# Side-chain replacements in a nanobody directed at a DUF6922 protein

The target is a bacterial DUF6922 domain-containing protein, or possibly one domain of it: MQPIKFNKKLFWDYEISEDDLKKEDFLIFYISKVLNNGTLKDVLEIPIELIEKYIDRLNLSSRVRKFWEWYLRMR

The starting binder is a nanobody (VHH) of 116 residues: QVQLQESGGGLVQAGGSLRLSCAASGNISSILFMGWYRQAPGKEREFVAGILDGSTDYADSVKGRFTISRDNAKNTVYLQMNSLKPEDTAVYYCAAVIFLPYPMYWGQGTQVTVSS

In silico complex, binder last:
Amino acid sequence: MQPIKFNKKLFWDYEISEDDLKKEDFLIFYISKVLNNGTLKDVLEIPIELIEKYIDRLNLSSRVRKFWEWYLRMR
Amino acid sequence: QVQLQESGGGLVQAGGSLRLSCAASGNISSILFMGWYRQAPGKEREFVAGILDGSTDYADSVKGRFTISRDNAKNTVYLQMNSLKPEDTAVYYCAAVIFLPYPMYWGQGTQVTVSS
């Protein structure tokens, strides 16, 4: 099992901890932030299976959602 | 900006093989996805194969016959096409998606013609 490597720089305007990433709602929030505004390195640390699991619950911008829904449907 | 240059197309007998190459240049460190699409005359462009961080995906019509791979040292993606059929005849386009803001870039296309 490989945990997601947390990038605290994406959350400069929030108070969050490593323990918050164990909560499903925070994980969904984190994945949303990474896919919308993170770096390529951050995106590649997220298992695609988690993106697929949560895709309908992620808060994504229109273009970001369009790409990931397309990619997940294609695979 | 990313520039994509395809090569390797041509005329081949049914049952034969071709290897397409797509060399990427420009802002290549931000490429999230690379893949191949094809368009036959009078048809819509369709997905063939793609690669995202080592994960490969294929259209059902080409599974088992085509293999996509990437040489990170050369920033080049390949499509090995085996057991070619006349219905594989199309212009093949390389595509890349850049992470943020997720634009898709296209190559110029390379013609593949499979004769019976």

The site is largely helical. It offers aromatic side chains (Phe67, Trp68, Trp70, Tyr71), aliphatic ones (Leu40, Val43, Leu44, Val64), Arg63, and loops bearing Gly38, Thr39, Met74 and Arg75. The nanobody meets it with all three CDR loops and part of its framework. Numbering is sequential along each chain, not by an antibody scheme.

All structures here are models, and every statement about binding is a prediction drawn from them rather than a measurement. Each variant carries replacements in the binder and is compared with the working design, the best found up to that point.

## 1. Pro101→Gly and Tyr102→Phe

With Pro101→Gly and Tyr102→Phe in CDR3, the variant ranks far worse and is set aside. Binder Pro101 only grazes target Arg63, whereas Tyr102 lies against the target's Arg63, Val64, Phe67 and Trp68, hydrogen-bonding to Trp68 and the Leu35 backbone. The variant cannot be docked reliably, and this pair alone does not separate added loop flexibility from the missing hydroxyl.

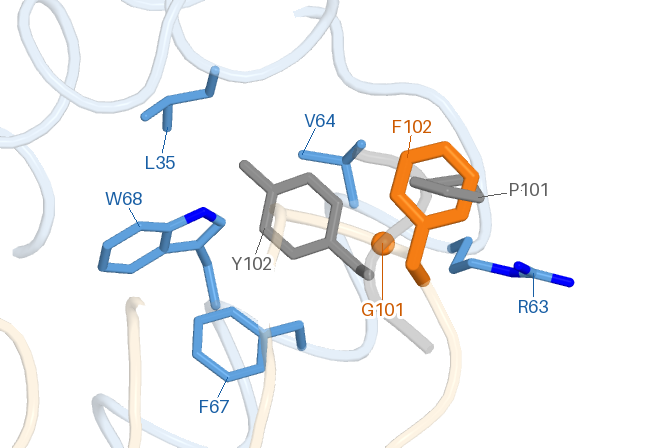
Pro101→Gly and Tyr102→Phe laid onto the earlier pose near Arg63, Phe67 and Trp68, with old side chains gray, new ones orange and target residues blue. Only one of the repeated predictions is pictured each time, with dashes for its possible hydrogen bonds; the description keeps to bonds found in a majority of the models.

## 2. Phe33→Leu

Phe33→Leu in CDR1 underperforms by a wide margin in silico and is dropped. The original ring nestles among target Phe67, Trp70, Tyr71 and Met74; with leucine, no dependable pose emerges. A smaller, branched side chain probably cannot replace a flat ring in this aromatic cluster.

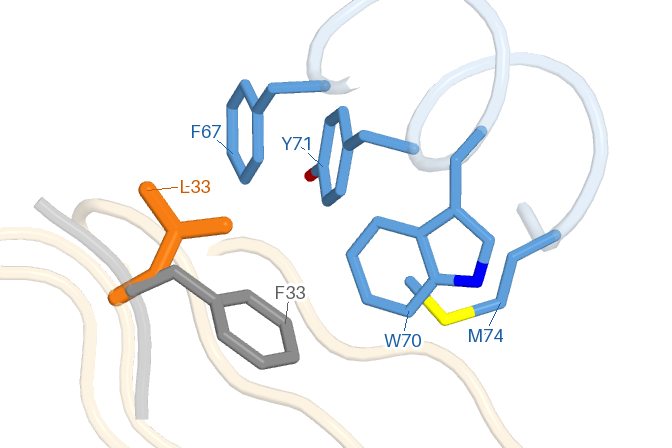
Phe33→Leu laid onto the earlier pose beside target Phe67, Trp70, Tyr71 and Met74.

## 3. Phe33→Tyr and Asp57→Arg

Phe33→Tyr, together with Asp57→Arg in CDR2, comes out far ahead in the prediction and becomes the working design. Tyrosine keeps the ring against target Phe67, Trp70 and Tyr71, though not Met74. Binder Asp57 hydrogen-bonded to target Tyr71 and touched Met74 and Arg75; arginine bonds to the Tyr71 backbone and lies along Tyr71 and Met74. Binder Ser55 also gains hydrogen bonds to target Tyr71. This richer polar network may explain the gain, but neither replacement can be credited alone.

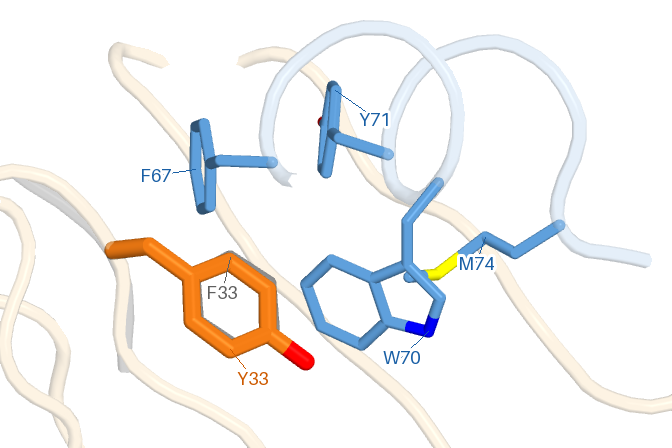
Phe33→Tyr among target Phe67, Trp70, Tyr71 and Met74.

## 4. Asp53→Tyr

Asp53→Tyr in CDR2 leaves predicted binding essentially unchanged, so aspartate stays. Both residues touch target Leu44, and tyrosine adds a hydrogen bond to the target's Val43 backbone. That bond may merely repay the cost of displacing water.

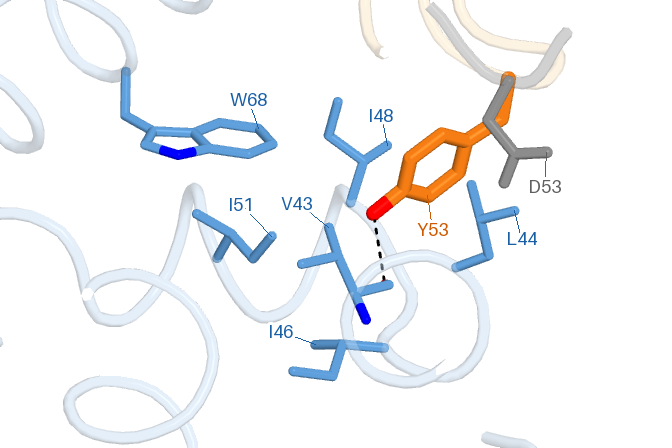
Asp53→Tyr near target Val43, Leu44 and Ile48.

## 5. Ile98→Thr

Predicted binding is weaker with Ile98→Thr in CDR3, which is not kept. Neither residue maintains contact with the target, so the interface offers no explanation. Isoleucine may help support the loop's shape.

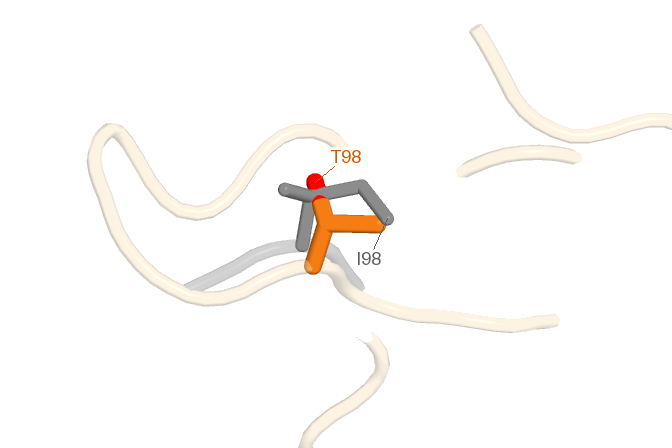
Ile98→Thr, with no target residue near enough to be drawn.

## 6. Phe99→Tyr

Phe99→Tyr in CDR3 is predicted to stabilize the complex and joins the working design. The ring still rests on target Thr39, Leu40 and Val43, and now hydrogen-bonds to the backbone of Gly38. Tyrosine plausibly suits a greasy patch bordered by exposed loop backbone.

Other contacts adjust too. Binder Arg57 trades its bond to the target's Tyr71 backbone for a salt bridge with target Glu52. Binder Val97 and Pro101 reach target Trp70 and Arg63, respectively, while binder Tyr33 and Leu100 release target Phe67 and Asn36.

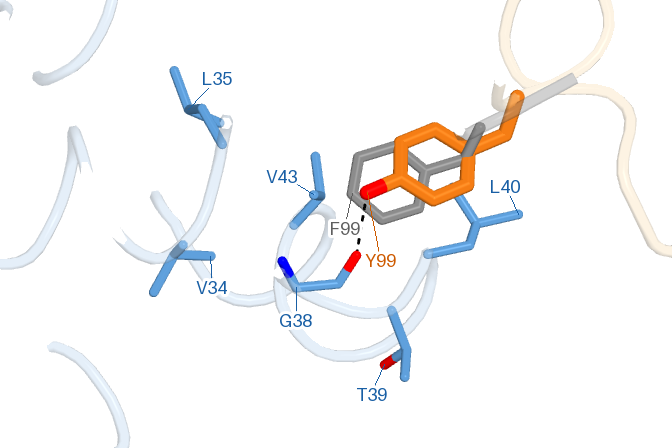
Phe99→Tyr beside target Gly38, Thr39, Leu40 and Val43.

## 7. Ser30→Tyr and Ala59→Val

Combining Ser30→Tyr in CDR1 with Ala59→Val in CDR2 ranks worse, and both are discarded. Tyrosine, like serine, only skims target Leu40. Valine presses on target Arg75, which alanine hardly reached, and binder Leu52 gains target Ile48. These added contacts do not account for the decline.

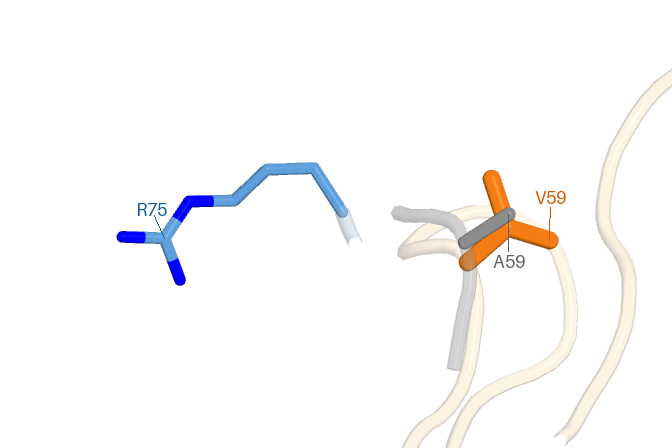
Ala59→Val next to target Arg75.

## 8. Pro101→Gly

On its own, Pro101→Gly comes out far behind in the prediction, so proline remains. In the working design it rests against target Arg63, while the glycine variant yields no trustworthy pose. Proline restricts the backbone and glycine frees it, suggesting that CDR3 needs this constraint. The same replacement could suffice to explain variant 1.

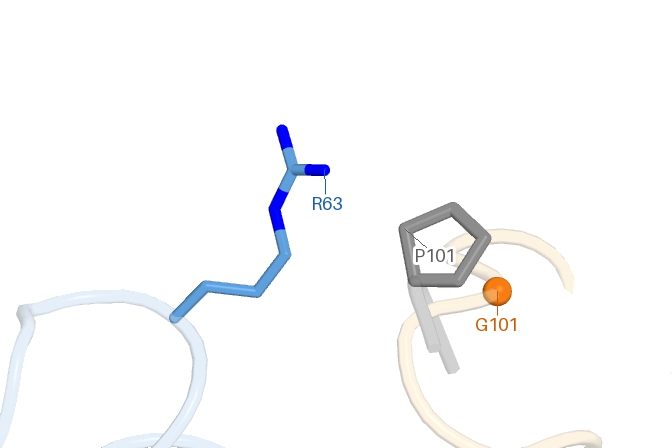
Pro101→Gly laid onto the earlier pose beside target Arg63.

## 9. Tyr58→Val and Pro101→Gly

Pairing Tyr58→Val in CDR2 with Pro101→Gly gives much weaker predicted binding, and the working design stands. Valine loses the tyrosine's faint contact with target Arg75, and glycine leaves target Arg63 to brush Phe67. The pose shifts: binder Leu32 and Tyr99 find new partners, but binder Tyr33 loses target Trp70, and framework Phe47 loses target Met74 and Arg75. Given variant 8, glycine is the likelier cause.

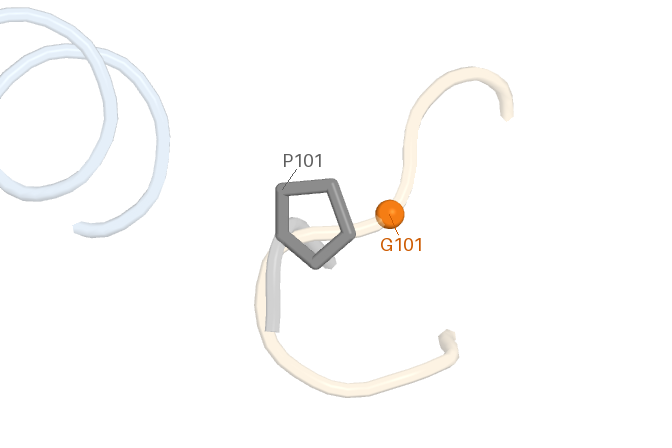
Pro101→Gly with the old binder laid onto the new pose and no target residue close enough to be drawn.

## 10. Leu52→Ile and Tyr102→Phe

The variant bearing Leu52→Ile in CDR2 and Tyr102→Phe outperforms the working design in silico and takes its place. Isoleucine keeps leucine's contacts with target Phe67, Trp68 and Tyr71 and adds Ile48. Binder Tyr102 has by now lost its starting hydrogen bonds, and phenylalanine covers the same target residues, Arg63, Val64 and Phe67. Binder Tyr99 also settles against target Gly38, while Asp53 leaves target Leu44. A closer hydrophobic fit and removal of an idle hydroxyl may both contribute.

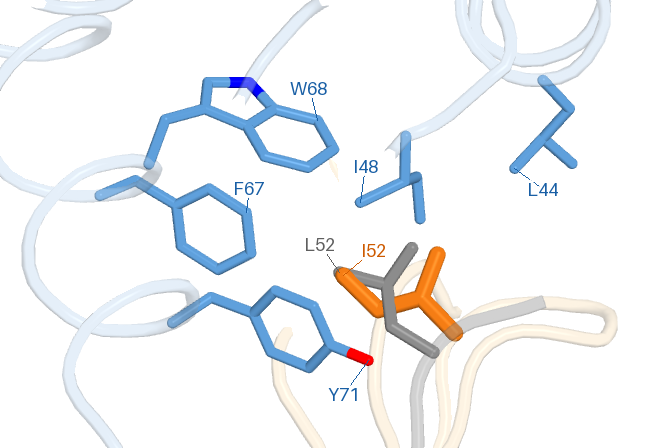
Leu52→Ile among target Ile48, Phe67, Trp68 and Tyr71.

## 11. Leu100→Ile and Phe102→Trp

Leu100→Ile with Phe102→Trp, both in CDR3, is predicted to destabilize the complex and is not retained. Isoleucine gives up leucine's marginal contact with target Val64, and tryptophan also loses Val64 while keeping Arg63 and Phe67. Binder Pro101 swaps its packing on target Arg63 for a backbone hydrogen bond, and binder Tyr99 no longer lies against target Gly38. The larger ring may fit less well, although its effect is not isolated.

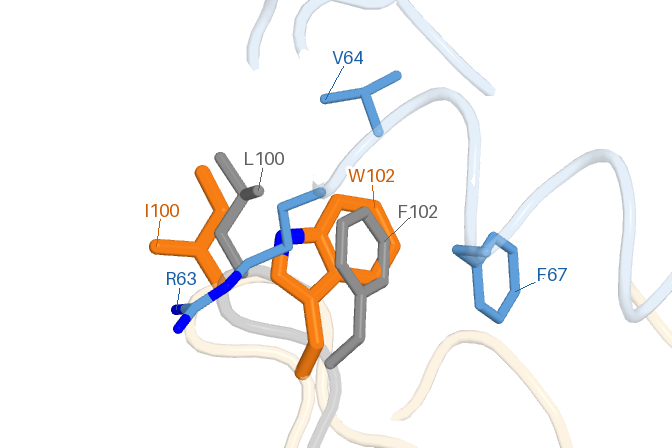
Leu100→Ile and Phe102→Trp near target Arg63, Val64 and Phe67.

## 12. Ile31→Met and Tyr99→Asn

Ile31→Met in CDR1 plus Tyr99→Asn ranks far worse, and neither is adopted. Binder Ile31 scarcely meets target Leu40, whereas Tyr99 spans target Gly38, Thr39, Leu40 and Val43. The variant has no credible pose. Asparagine is the more probable culprit, since it can hydrogen-bond but is too small and polar to cover that patch.

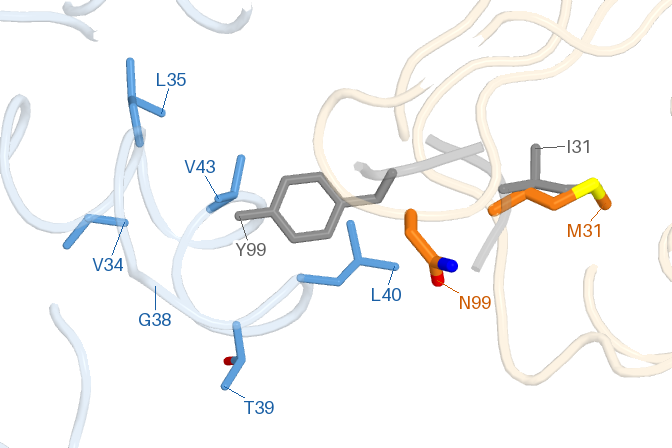
Ile31→Met and Tyr99→Asn, shown with target Gly38, Thr39, Leu40 and Val43.

## 13. Phe102→Pro

Predicted binding is far weaker after Phe102→Pro, so phenylalanine is kept. Proline retains target Arg63 but loses Val64 and Phe67. Binder Tyr99 moves its hydrogen bond from target Gly38 to the Leu35 backbone and, with binder Leu32, reaches target Trp68. Binder Val97 loses target Trp70, and Arg57 loses a bond to the target's Leu72 backbone. Proline probably both removes useful surface and distorts the loop.

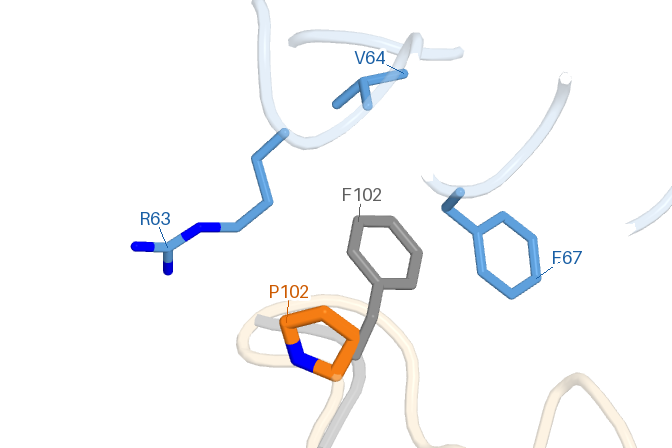
Phe102→Pro facing target Arg63, Val64 and Phe67.

## 14. Ile31→Val

Ile31→Val ranks about level with the working design, which keeps isoleucine. Either side chain makes only glancing contact with target Leu40, consistent with a peripheral position that can spare a methyl group.

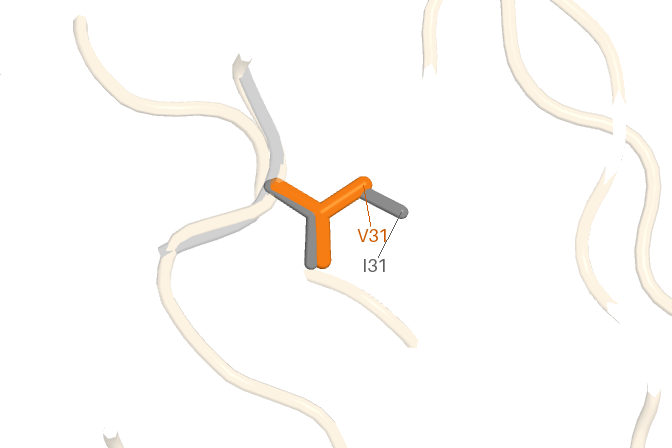
Ile31→Val, with no target residue within drawing range.

## 15. Pro101→Asp and Met104→Leu

With Pro101→Asp and Met104→Leu in CDR3, the variant falls far behind in the prediction and is rejected. Aspartate leaves target Arg63 instead of pairing with it, and just brushes Phe67 and Trp70. Leucine keeps methionine's contact with target Trp70 and adds Met74. As in variant 9, the pose shifts and binder Tyr33 and Phe47 lose contacts; binder Arg57 also approaches the like-charged target Arg75. The resemblance points to the loss of proline, without proving it.

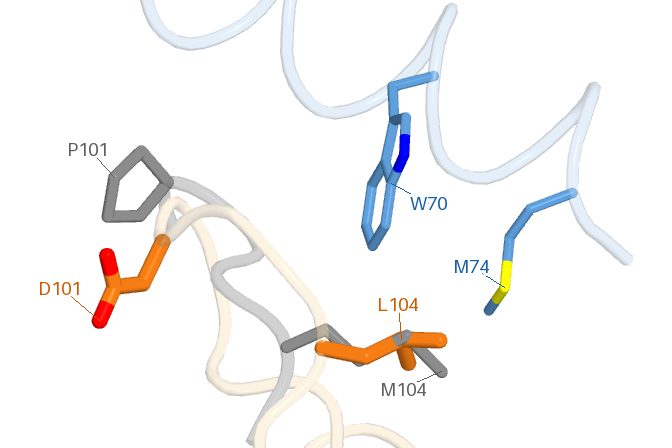
Pro101→Asp and Met104→Leu near target Trp70 and Met74, with the old binder laid onto the new pose.

## 16. Gly50→Tyr and Ile52→Lys

Gly50→Tyr and Ile52→Lys in CDR2 together underperform severely in silico and are left out. Binder Gly50 sits just within reach of target Tyr71, and Ile52 is surrounded by target Ile48, Phe67, Trp68 and Tyr71. The variant cannot be placed with confidence. Crowding by tyrosine or burial of lysine's charge could each be responsible.

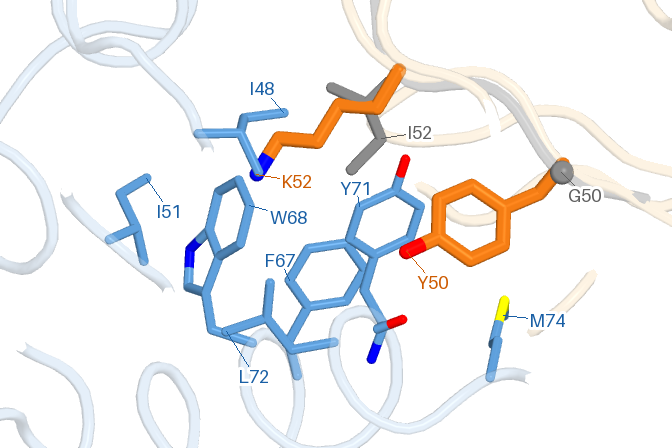
Gly50→Tyr and Ile52→Lys laid onto the earlier pose near target Ile48, Phe67, Trp68 and Tyr71.

## 17. Tyr33→Phe and Tyr99→Arg

Tyr33→Phe with Tyr99→Arg is predicted to destabilize the complex greatly, and both tyrosines stay. Binder Tyr33 lies against target Trp70, Tyr71 and Met74, and Tyr99 bonds to target Gly38 while covering Thr39, Leu40 and Val43. No reliable pose is found for the variant. Because the starting design accommodates Phe33, suspicion falls on arginine, a flexible, charged residue on a largely nonpolar patch.

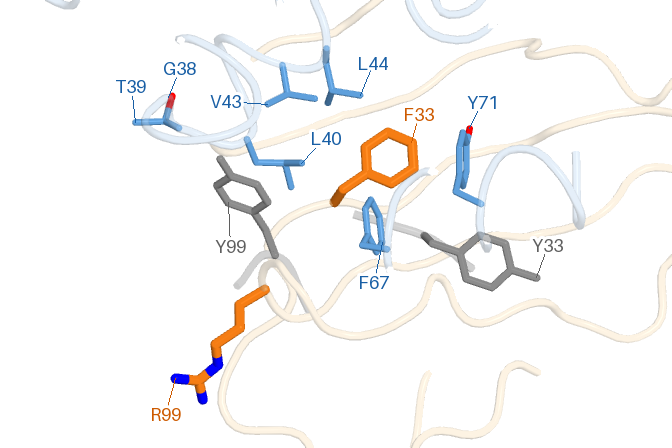
Tyr33→Phe and Tyr99→Arg, shown with target Gly38, Leu40, Val43, Phe67 and Tyr71.

## The final design and what the target favors

The best design overall is variant 10, which carries Phe33→Tyr, Leu52→Ile, Asp57→Arg, Phe99→Tyr and Tyr102→Phe. It ranks far better than the start, and its interface is predicted with confidence.

Its sequence is: QVQLQESGGGLVQAGGSLRLSCAASGNISSILYMGWYRQAPGKEREFVAGIIDGSTRYADSVKGRFTISRDNAKNTVYLQMNSLKPEDTAVYYCAAVIYLPFPMYWGQGTQVTVSS

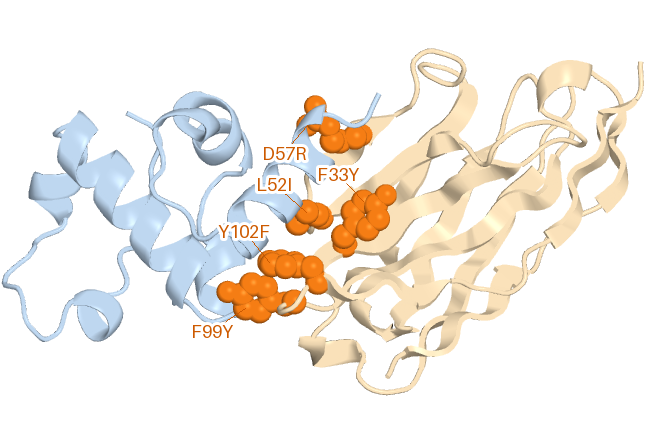
The final complex, with the target pale blue, the binder pale orange and side chains that differ from the start as orange spheres.

The predictions favor a hydrophobic, aromatic center. The target's Phe67, Trp68, Trp70 and Tyr71 are best met by a ring at binder position 33 and a branched aliphatic residue at 52, supported by binder Leu32, Val97 and Met104. In CDR3, the models prefer tyrosine at 99, covering target Leu40 and Val43 while bonding to the Gly38 backbone, proline at 101, and a phenyl ring at 102 against target Arg63, Val64 and Phe67.

Polar contacts complete the modelled interface. Binder Ser55 hydrogen-bonds to target Tyr71, binder Arg57 pairs with target Glu52, and framework Asp60 pairs with target Arg75, which framework Phe47 also touches.

The predictions argue most clearly against glycine at binder position 101, leucine at 33, proline at 102 and, less severely, threonine at 98. Paired replacements also caution against asparagine or arginine at 99, aspartate at 101, tryptophan at 102, and bulk at 50 with charge at 52. Positions 31 and 53 tolerate valine and tyrosine, respectively, with no predicted gain.